# Designing a minibinder against D,D-heptose 1,7-bisphosphate phosphatase

A phenylalanine sits beside a tyrosine in a loop of this Bacteroidota enzyme, near a surface that mixes aliphatic and basic residues. Here a 68-residue minibinder is mutated against that target. All structures and outcomes are computed, and none is measured.

Target sequence: MNLKSLNISPNWTLFLDRDGVINHRLTGDYVKSWDELRFLDGVLDAIRVFSETFGNIVIVTNQQGIGKGLMAEETLLEIHRKMVKEISEAGGRIDKVYFCPDLKSAGSFYRKPQVGMGIQAKKDYPNIKFKNSIMAGDTESDMKFGKRLKMKTVLINDDFAVARANPALVDFRFNSLIDFANSL

Starting binder: MDKDIKKFLSLAKLTKEILKELFPDDEEEYKKMKKELGKVFMKLVKKKGFKNEKDQKQIEKYLKEMFQ

The two are predicted to dock like this:
Amino acid sequence: MNLKSLNISPNWTLFLDRDGVINHRLTGDYVKSWDELRFLDGVLDAIRVFSETFGNIVIVTNQQGIGKGLMAEETLLEIHRKMVKEISEAGGRIDKVYFCPDLKSAGSFYRKPQVGMGIQAKKDYPNIKFKNSIMAGDTESDMKFGKRLKMKTVLINDDFAVARANPALVDFRFNSLIDFANSL
Amino acid sequence: MDKDIKKFLSLAKLTKEILKELFPDDEEEYKKMKKELGKVFMKLVKKKGFKNEKDQKQIEKYLKEMFQ
Repeated sequence: MNLKSLNISPNWTLFLDRDGVINHRLTGDYVKSWDELRFLDGVLDAIRVFSETFGNIVIVTNQQGIGKGLMAEETLLEIHRKMVKEISEAGGRIDKVYFCPDLKSAGSFYRKPQVGMGIQAKKDYPNIKFKNSIMAGDTESDMKFGKRLKMKTVLINDDFAVARANPALVDFRFNSLIDFANSL
Repeated sequence: MDKDIKKFLSLAKLTKEILKELFPDDEEEYKKMKKELGKVFMKLVKKKGFKNEKDQKQIEKYLKEMFQ
């Protein structure tokens, strides 16, 4: 299936993961301050393109660093405020950032691949239709989250591990978010 | 009813409504997903543990009926 055949329009919603999609992952660690958040190459340009294409753009991110006691929720909110501000100053738009602070072991309904953050986004933005939505992420959890909600799934910057192990989970794959944006 | 209980049941009801919307023409897939969601919500209720044992049992009863 070709991305262009989807006829993406302002009635479509883009769901984005944060770590590994928007910003560089910290190996074995978490982004715990604004100074530690580094945008991946081309991300600001990509989000500007998405803002011209999608009607809603939201971030859905698992942040168990809070549950581990490694940062306060208020710190994460400040990081996200500054991130969204830089995106906006570059001409892009993020409508809302959803996060799950819980440990993986808690089994939270809000932690991807569980669908809670998607349900909350639909509650906040009732015009969202999951069948007219894309989940872009870099992990198997992201792909499962998208498929459970009947979205199209885009795998970013995972050279083949997820797609090879579970090809049915991945509708499209790109090396970077800007490569995805350029394919629209 | 406790504010936490009301929020939890509201989330469960909303999730069920959205699930039905996702499978409008496939009753068997809806039933399968409904059963899976019921297990998830039941596990969360048992793990969280509400203060009042009577409320805990009442929530479990509501979840069983909602996701049967």

The starting binder has no reliably modelled position on the target. Each variant is made from, and compared with, the best design so far, called the incumbent. Mutations always refer to the binder.

## L22F

What does a phenylalanine do at position 22 in helix 1?

Result: The variant ranks lower and is dropped. Neither design docks convincingly, so contacts cannot explain the difference.

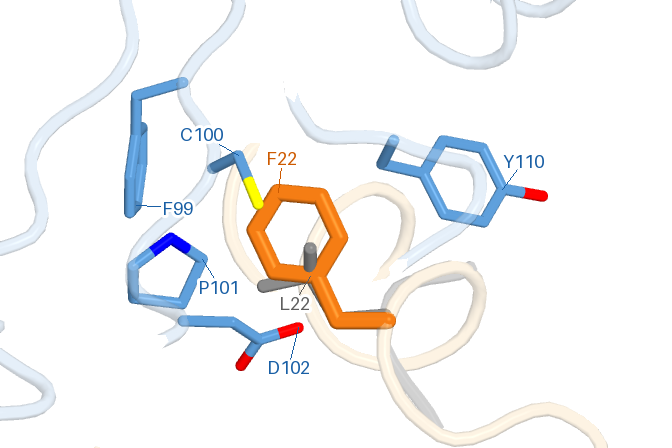
L22F near target Phe99, Asp102 and Tyr110, with the old binder laid onto the new pose, the old side chain gray, the new orange and the target blue. Throughout, dashed lines are the polar contacts of just the one model drawn; some don't hold up in repeat predictions, and the text doesn't count them.

## F41L

What happens when Phe41 in helix 2 becomes leucine?

Result: Computed binding goes up sharply, making this the incumbent. A defined pose emerges, with Leu41 against target Phe109. Leucine stays hydrophobic and may fit beside that ring where a second ring does not.

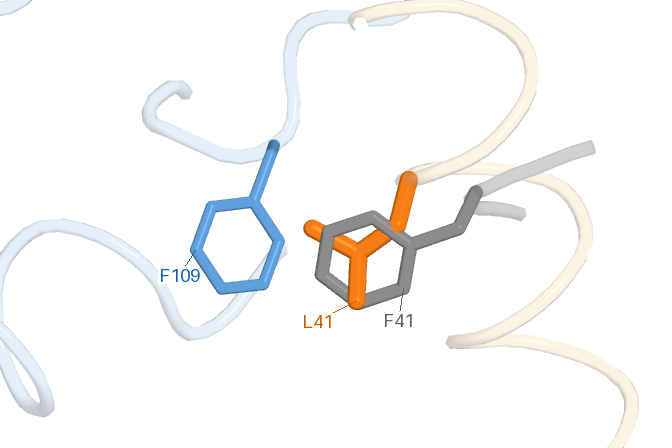
F41L with target Phe109.

## M33L

How does leucine compare with methionine at position 33 in helix 2?

Result: It is predicted to be very damaging and is discarded. Met33 lies along target Arg148, whereas the variant has no dependable pose. In this background, the flexible methionine may accommodate the arginine better than a branched side chain.

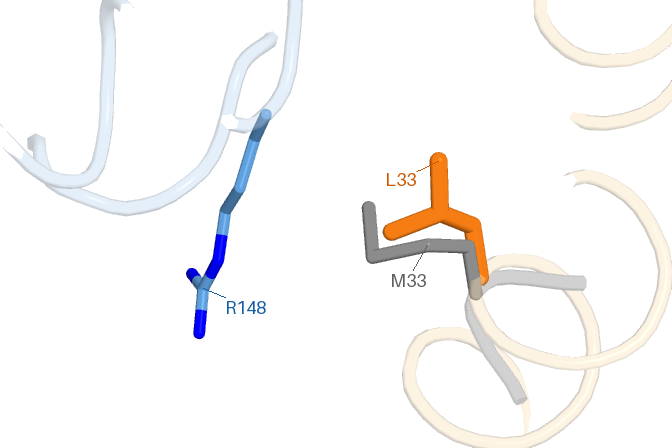
M33L with target Arg148.

## L11Q, F23Y and L37F

What follows from mutating helix 1, the adjoining loop and helix 2 together?

Result: The variant is predicted to bind worse, so the incumbent stays. The pose shifts. Leu11's contact with target Phe109 gives way to a backbone hydrogen bond between Gln11 and target Lys123. Tyr23 keeps the contact with target Lys150 and hydrogen-bonds to the Arg148 backbone, while position 37 moves from target Val115 to Phe109.

Binder Thr15 and Leu19 gain contacts, but Leu14, Ile18 and Leu22 lose theirs with target Ile119, Phe130 and Lys150, respectively. The lost packing may outweigh the new bonds.

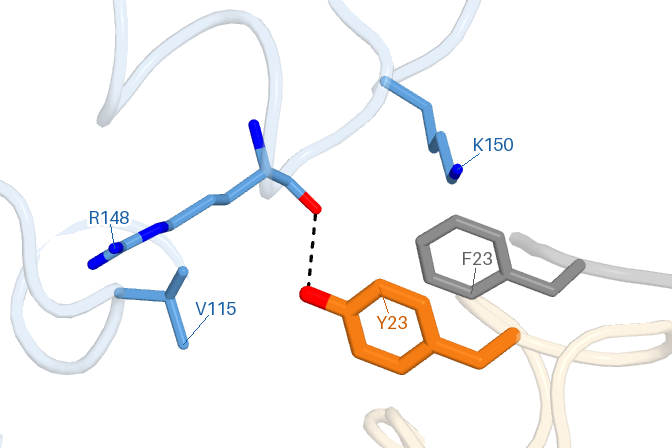
F23Y with target Val115, Arg148 and Lys150.

## L22F, L41I and K43F

How do these mutations, spread over both helices, combine?

Result: The variant ranks far lower and is set aside. In the incumbent, Leu22 meets target Leu149 and Lys150, Leu41 meets Phe109, and Lys43 grazes Ala106 and Gly107. The variant no longer docks reliably, and no single mutation can be blamed.

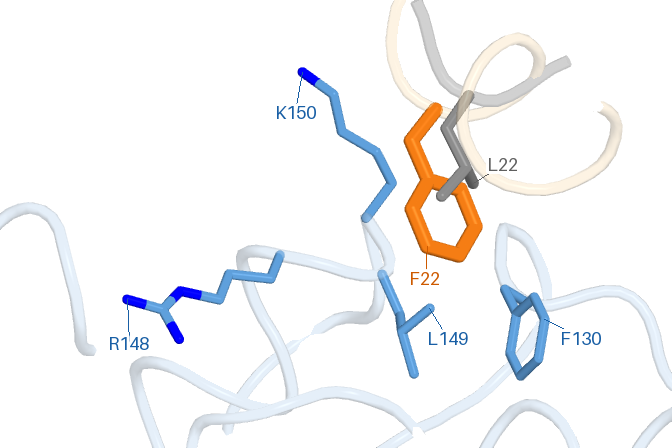
L22F near target Phe130, Leu149 and Lys150, with the variant laid onto the earlier design's pose.

## L37F and K43R

What do two larger side chains do in helix 2?

Result: They are predicted to destabilize the complex greatly and are not kept. Phe37 adds target Phe109 to leucine's contact with Val115, and Arg43 only brushes Gly107. Binder Glu36 loses its salt bridge to target Arg148, perhaps because the added bulk displaces the helix.

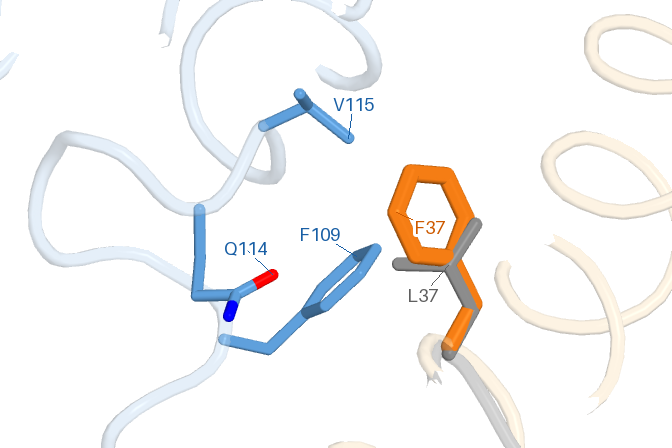
L37F with target Phe109, Gln114 and Val115.

## V40A

What if Val40 in helix 2 is trimmed to alanine?

Result: The mutation is predicted to be advantageous and joins the incumbent. Valine touches target Phe109 and Gln114, while alanine keeps only Phe109. Binder Leu44 now reaches target Tyr110, suggesting that the smaller side chain lets the helix settle against the loop.

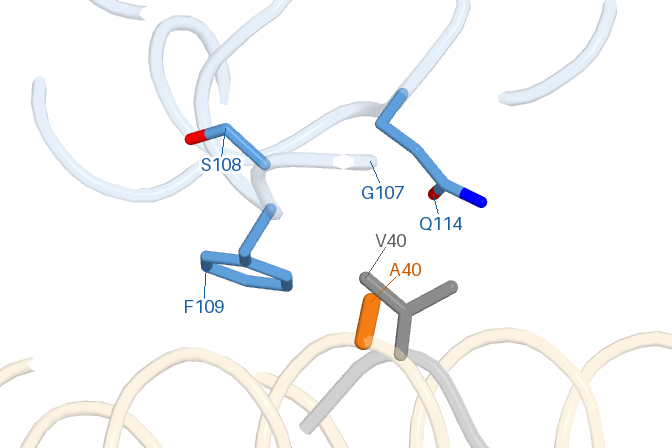
V40A with target Gly107, Ser108, Phe109 and Gln114.

## L22F with Leu41 and Ala40

How does phenylalanine at position 22 fare in this background?

Result: Computed binding goes down steeply, and leucine stays. The ring retains the contacts with target Leu149 and Lys150 and adds Phe130. The contacts do not account for the drop, though the ring may be too bulky here.

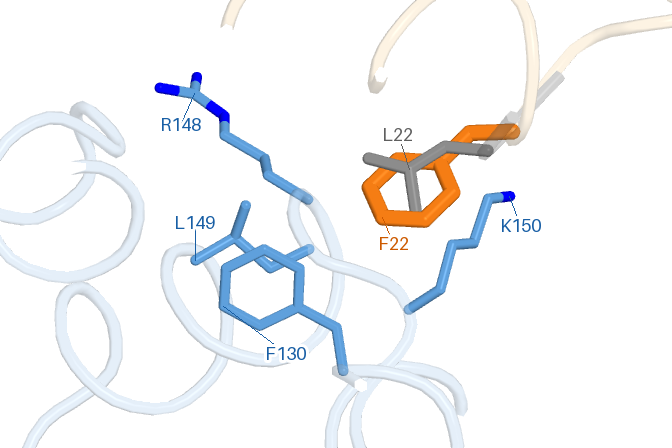
L22F with target Phe130, Leu149 and Lys150.

## A40E

What does glutamate do at position 40 in helix 2?

Result: The variant is predicted to bind much worse, so alanine remains. Glu40 rests against target Gln114 and gives up alanine's contact with Phe109. A long, charged side chain probably suits this spot poorly, consistent with alanine outranking valine.

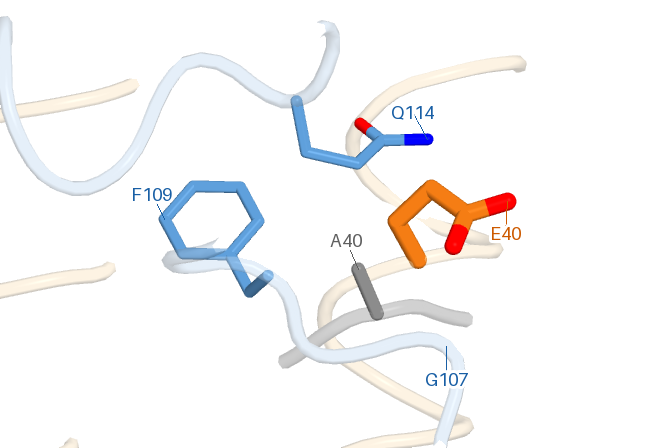
A40E with target Gly107, Phe109 and Gln114.

## I18A, F23Y and L44K

What comes of alanine in helix 1, tyrosine in the loop and lysine in helix 2?

Result: The combination ranks far lower and is dropped. Ile18 nestles against target Ile119, Lys122 and Phe130, but alanine only skims Ile119 and Phe130. Lys44 keeps target Tyr110 and loses Phe109. Tyr23 again holds Lys150 and bonds to the Arg148 backbone, which apparently cannot offset the thinner hydrophobic packing.

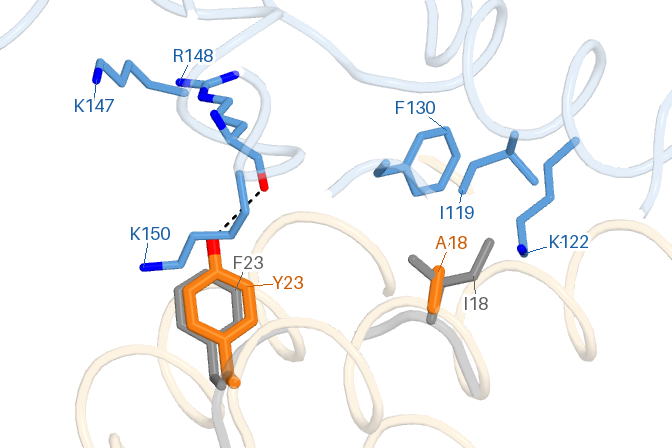
I18A and F23Y with target Ile119, Phe130, Arg148 and Lys150.

## I18T, F23E and K43I

How do polar residues in helix 1 and the loop combine with isoleucine in helix 2?

Result: Together they are predicted to be damaging, and the incumbent stands. Thr18 keeps target Ile119 and Phe130 but loses Lys122, which binder Leu14 picks up. Glu23 has only a marginal hold on target Lys150, and Ile43, like lysine, grazes Ala106 and Gly107.

Binder Asp25 and Glu29 gain salt bridges to Lys150. However, Met33 and Glu36 lose target Arg148 and Leu37 loses Val115, so the new charge pairs may come at helix 2's expense.

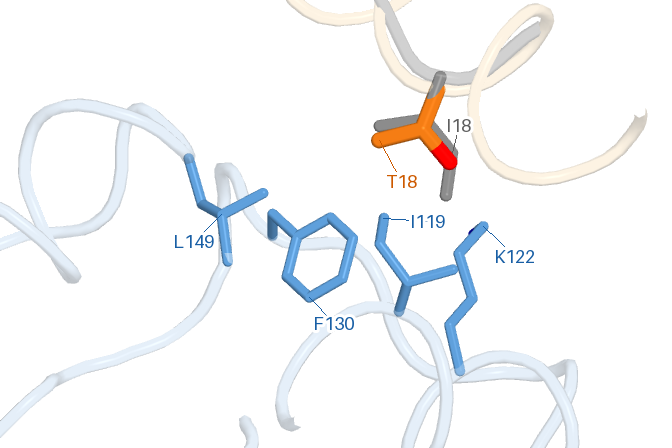
I18T with target Ile119, Lys122, Phe130 and Leu149.

## T15L and L44W

What does a larger hydrophobic residue in each helix do?

Result: Computed binding falls sharply, and neither is kept. Thr15 and Leu44 both border target Phe109, with Leu44 also on Tyr110. The variant has no trustworthy pose. Crowding around Phe109 is plausible, but either mutation could be responsible.

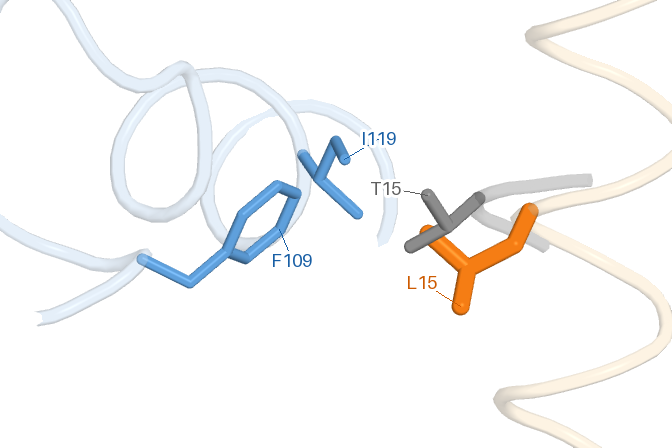
T15L with target Phe109 and Ile119.

## I18T, D25E and L37T

What happens with a threonine in each helix and glutamate in the loop?

Result: The set is predicted to stabilize the complex and becomes the incumbent. Thr18 again keeps target Ile119 and Phe130 without Lys122, and Thr37 trades Val115 for Phe109. Position 25 has no lasting target contact before or after.

Binder Leu22 gains target Lys131, Ala40 gains Gln114, and Glu29 forms a salt bridge with Lys150. Compact threonines may let the helices seat better, but I18T also appears in a lower-ranked variant, and no mutation earns individual credit.

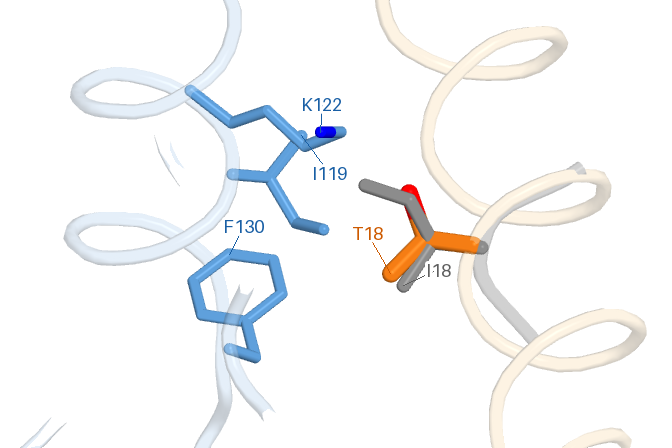
I18T with target Ile119, Lys122 and Phe130.

## K7E and M33L

How does a charge reversal in helix 1 pair with leucine in helix 2?

Result: The variant is predicted to bind better and takes over as incumbent. Lys7 hardly reaches target Lys123, a like charge, whereas Glu7 forms a salt bridge with it. Binder Ser10 and Leu11 also engage Lys123. Leu33 preserves the contact with target Arg148, which Phe23 joins, although Lys43 loses Gly107 and Leu44 loses Phe109.

Charge complementarity is a plausible explanation. M33L alone is predicted to be very damaging in an earlier background, so its effect may depend on context or be outweighed here.

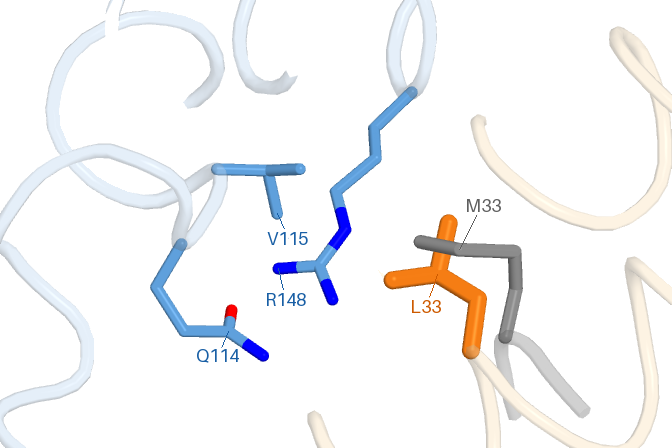
M33L with target Gln114, Val115 and Arg148.

## I5V and N52K

What do valine in helix 1 and lysine in a later loop do?

Result: They are predicted to be tolerated, ranking about level, and the incumbent is retained. Neither position makes steady contact with the target, before or after.

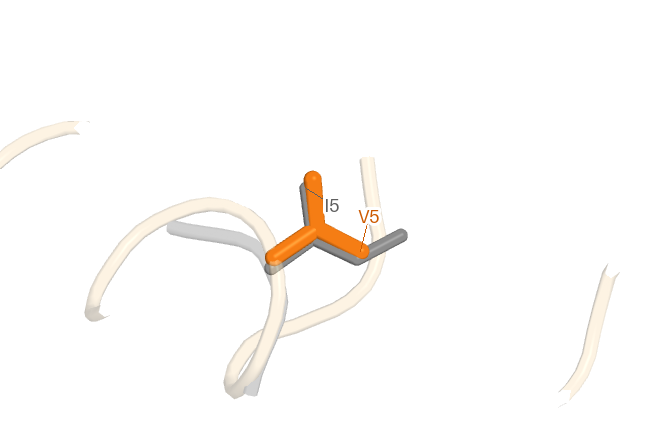
I5V, with no target residue close enough to draw.

## What this target wants from a binder

The best design carries K7E, I18T, D25E, M33L, L37T, V40A and F41L. It ranks far higher than the start and has a confidently predicted interface.

Final binder: MDKDIKEFLSLAKLTKETLKELFPEDEEEYKKLKKETGKALMKLVKKKGFKNEKDQKQIEKYLKEMFQ

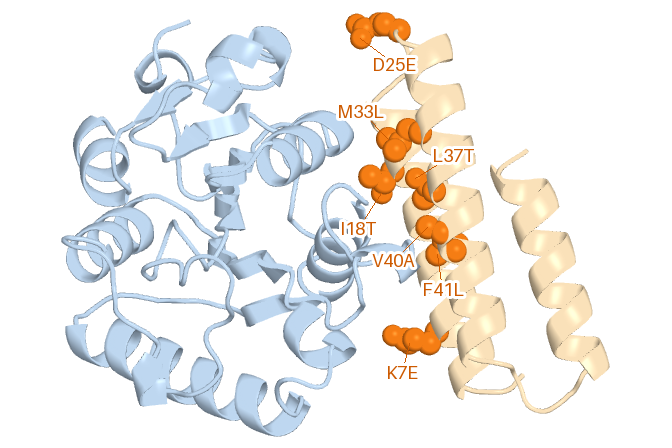
The final complex, with the target pale blue, the binder pale orange and side chains that differ from the start as orange spheres.

The predictions favor surrounding target Phe109 with small or medium side chains: binder Leu11, Thr15, Thr37, Ala40 and Leu41. Leucine at 41 and alanine at 40 have the clearest support, each coming from a single mutation. Nearby, Leu44 covers target Tyr110.

Along helix 1, they favor nonpolar surface from Leu14 and Thr18 against target Ile119, and from Thr18 and Leu22 against Phe130. Binder Phe23 and Leu33 lie along target Arg148.

Around this core, the favored design pairs opposite charges: binder Glu7 with target Lys123, Glu36 with Arg148, and Lys47 with Asp102. Glu36 and Thr37 also hydrogen-bond to target Gln114.

The predictions argue against phenylalanine at 22 or 41 and glutamate at 40. Phenylalanine at 37, replacements at 23 or 44 and loss of the Glu36 salt bridge also accompany lower ranks, though only in combined variants. Overall, they favor a close fit over added bulk.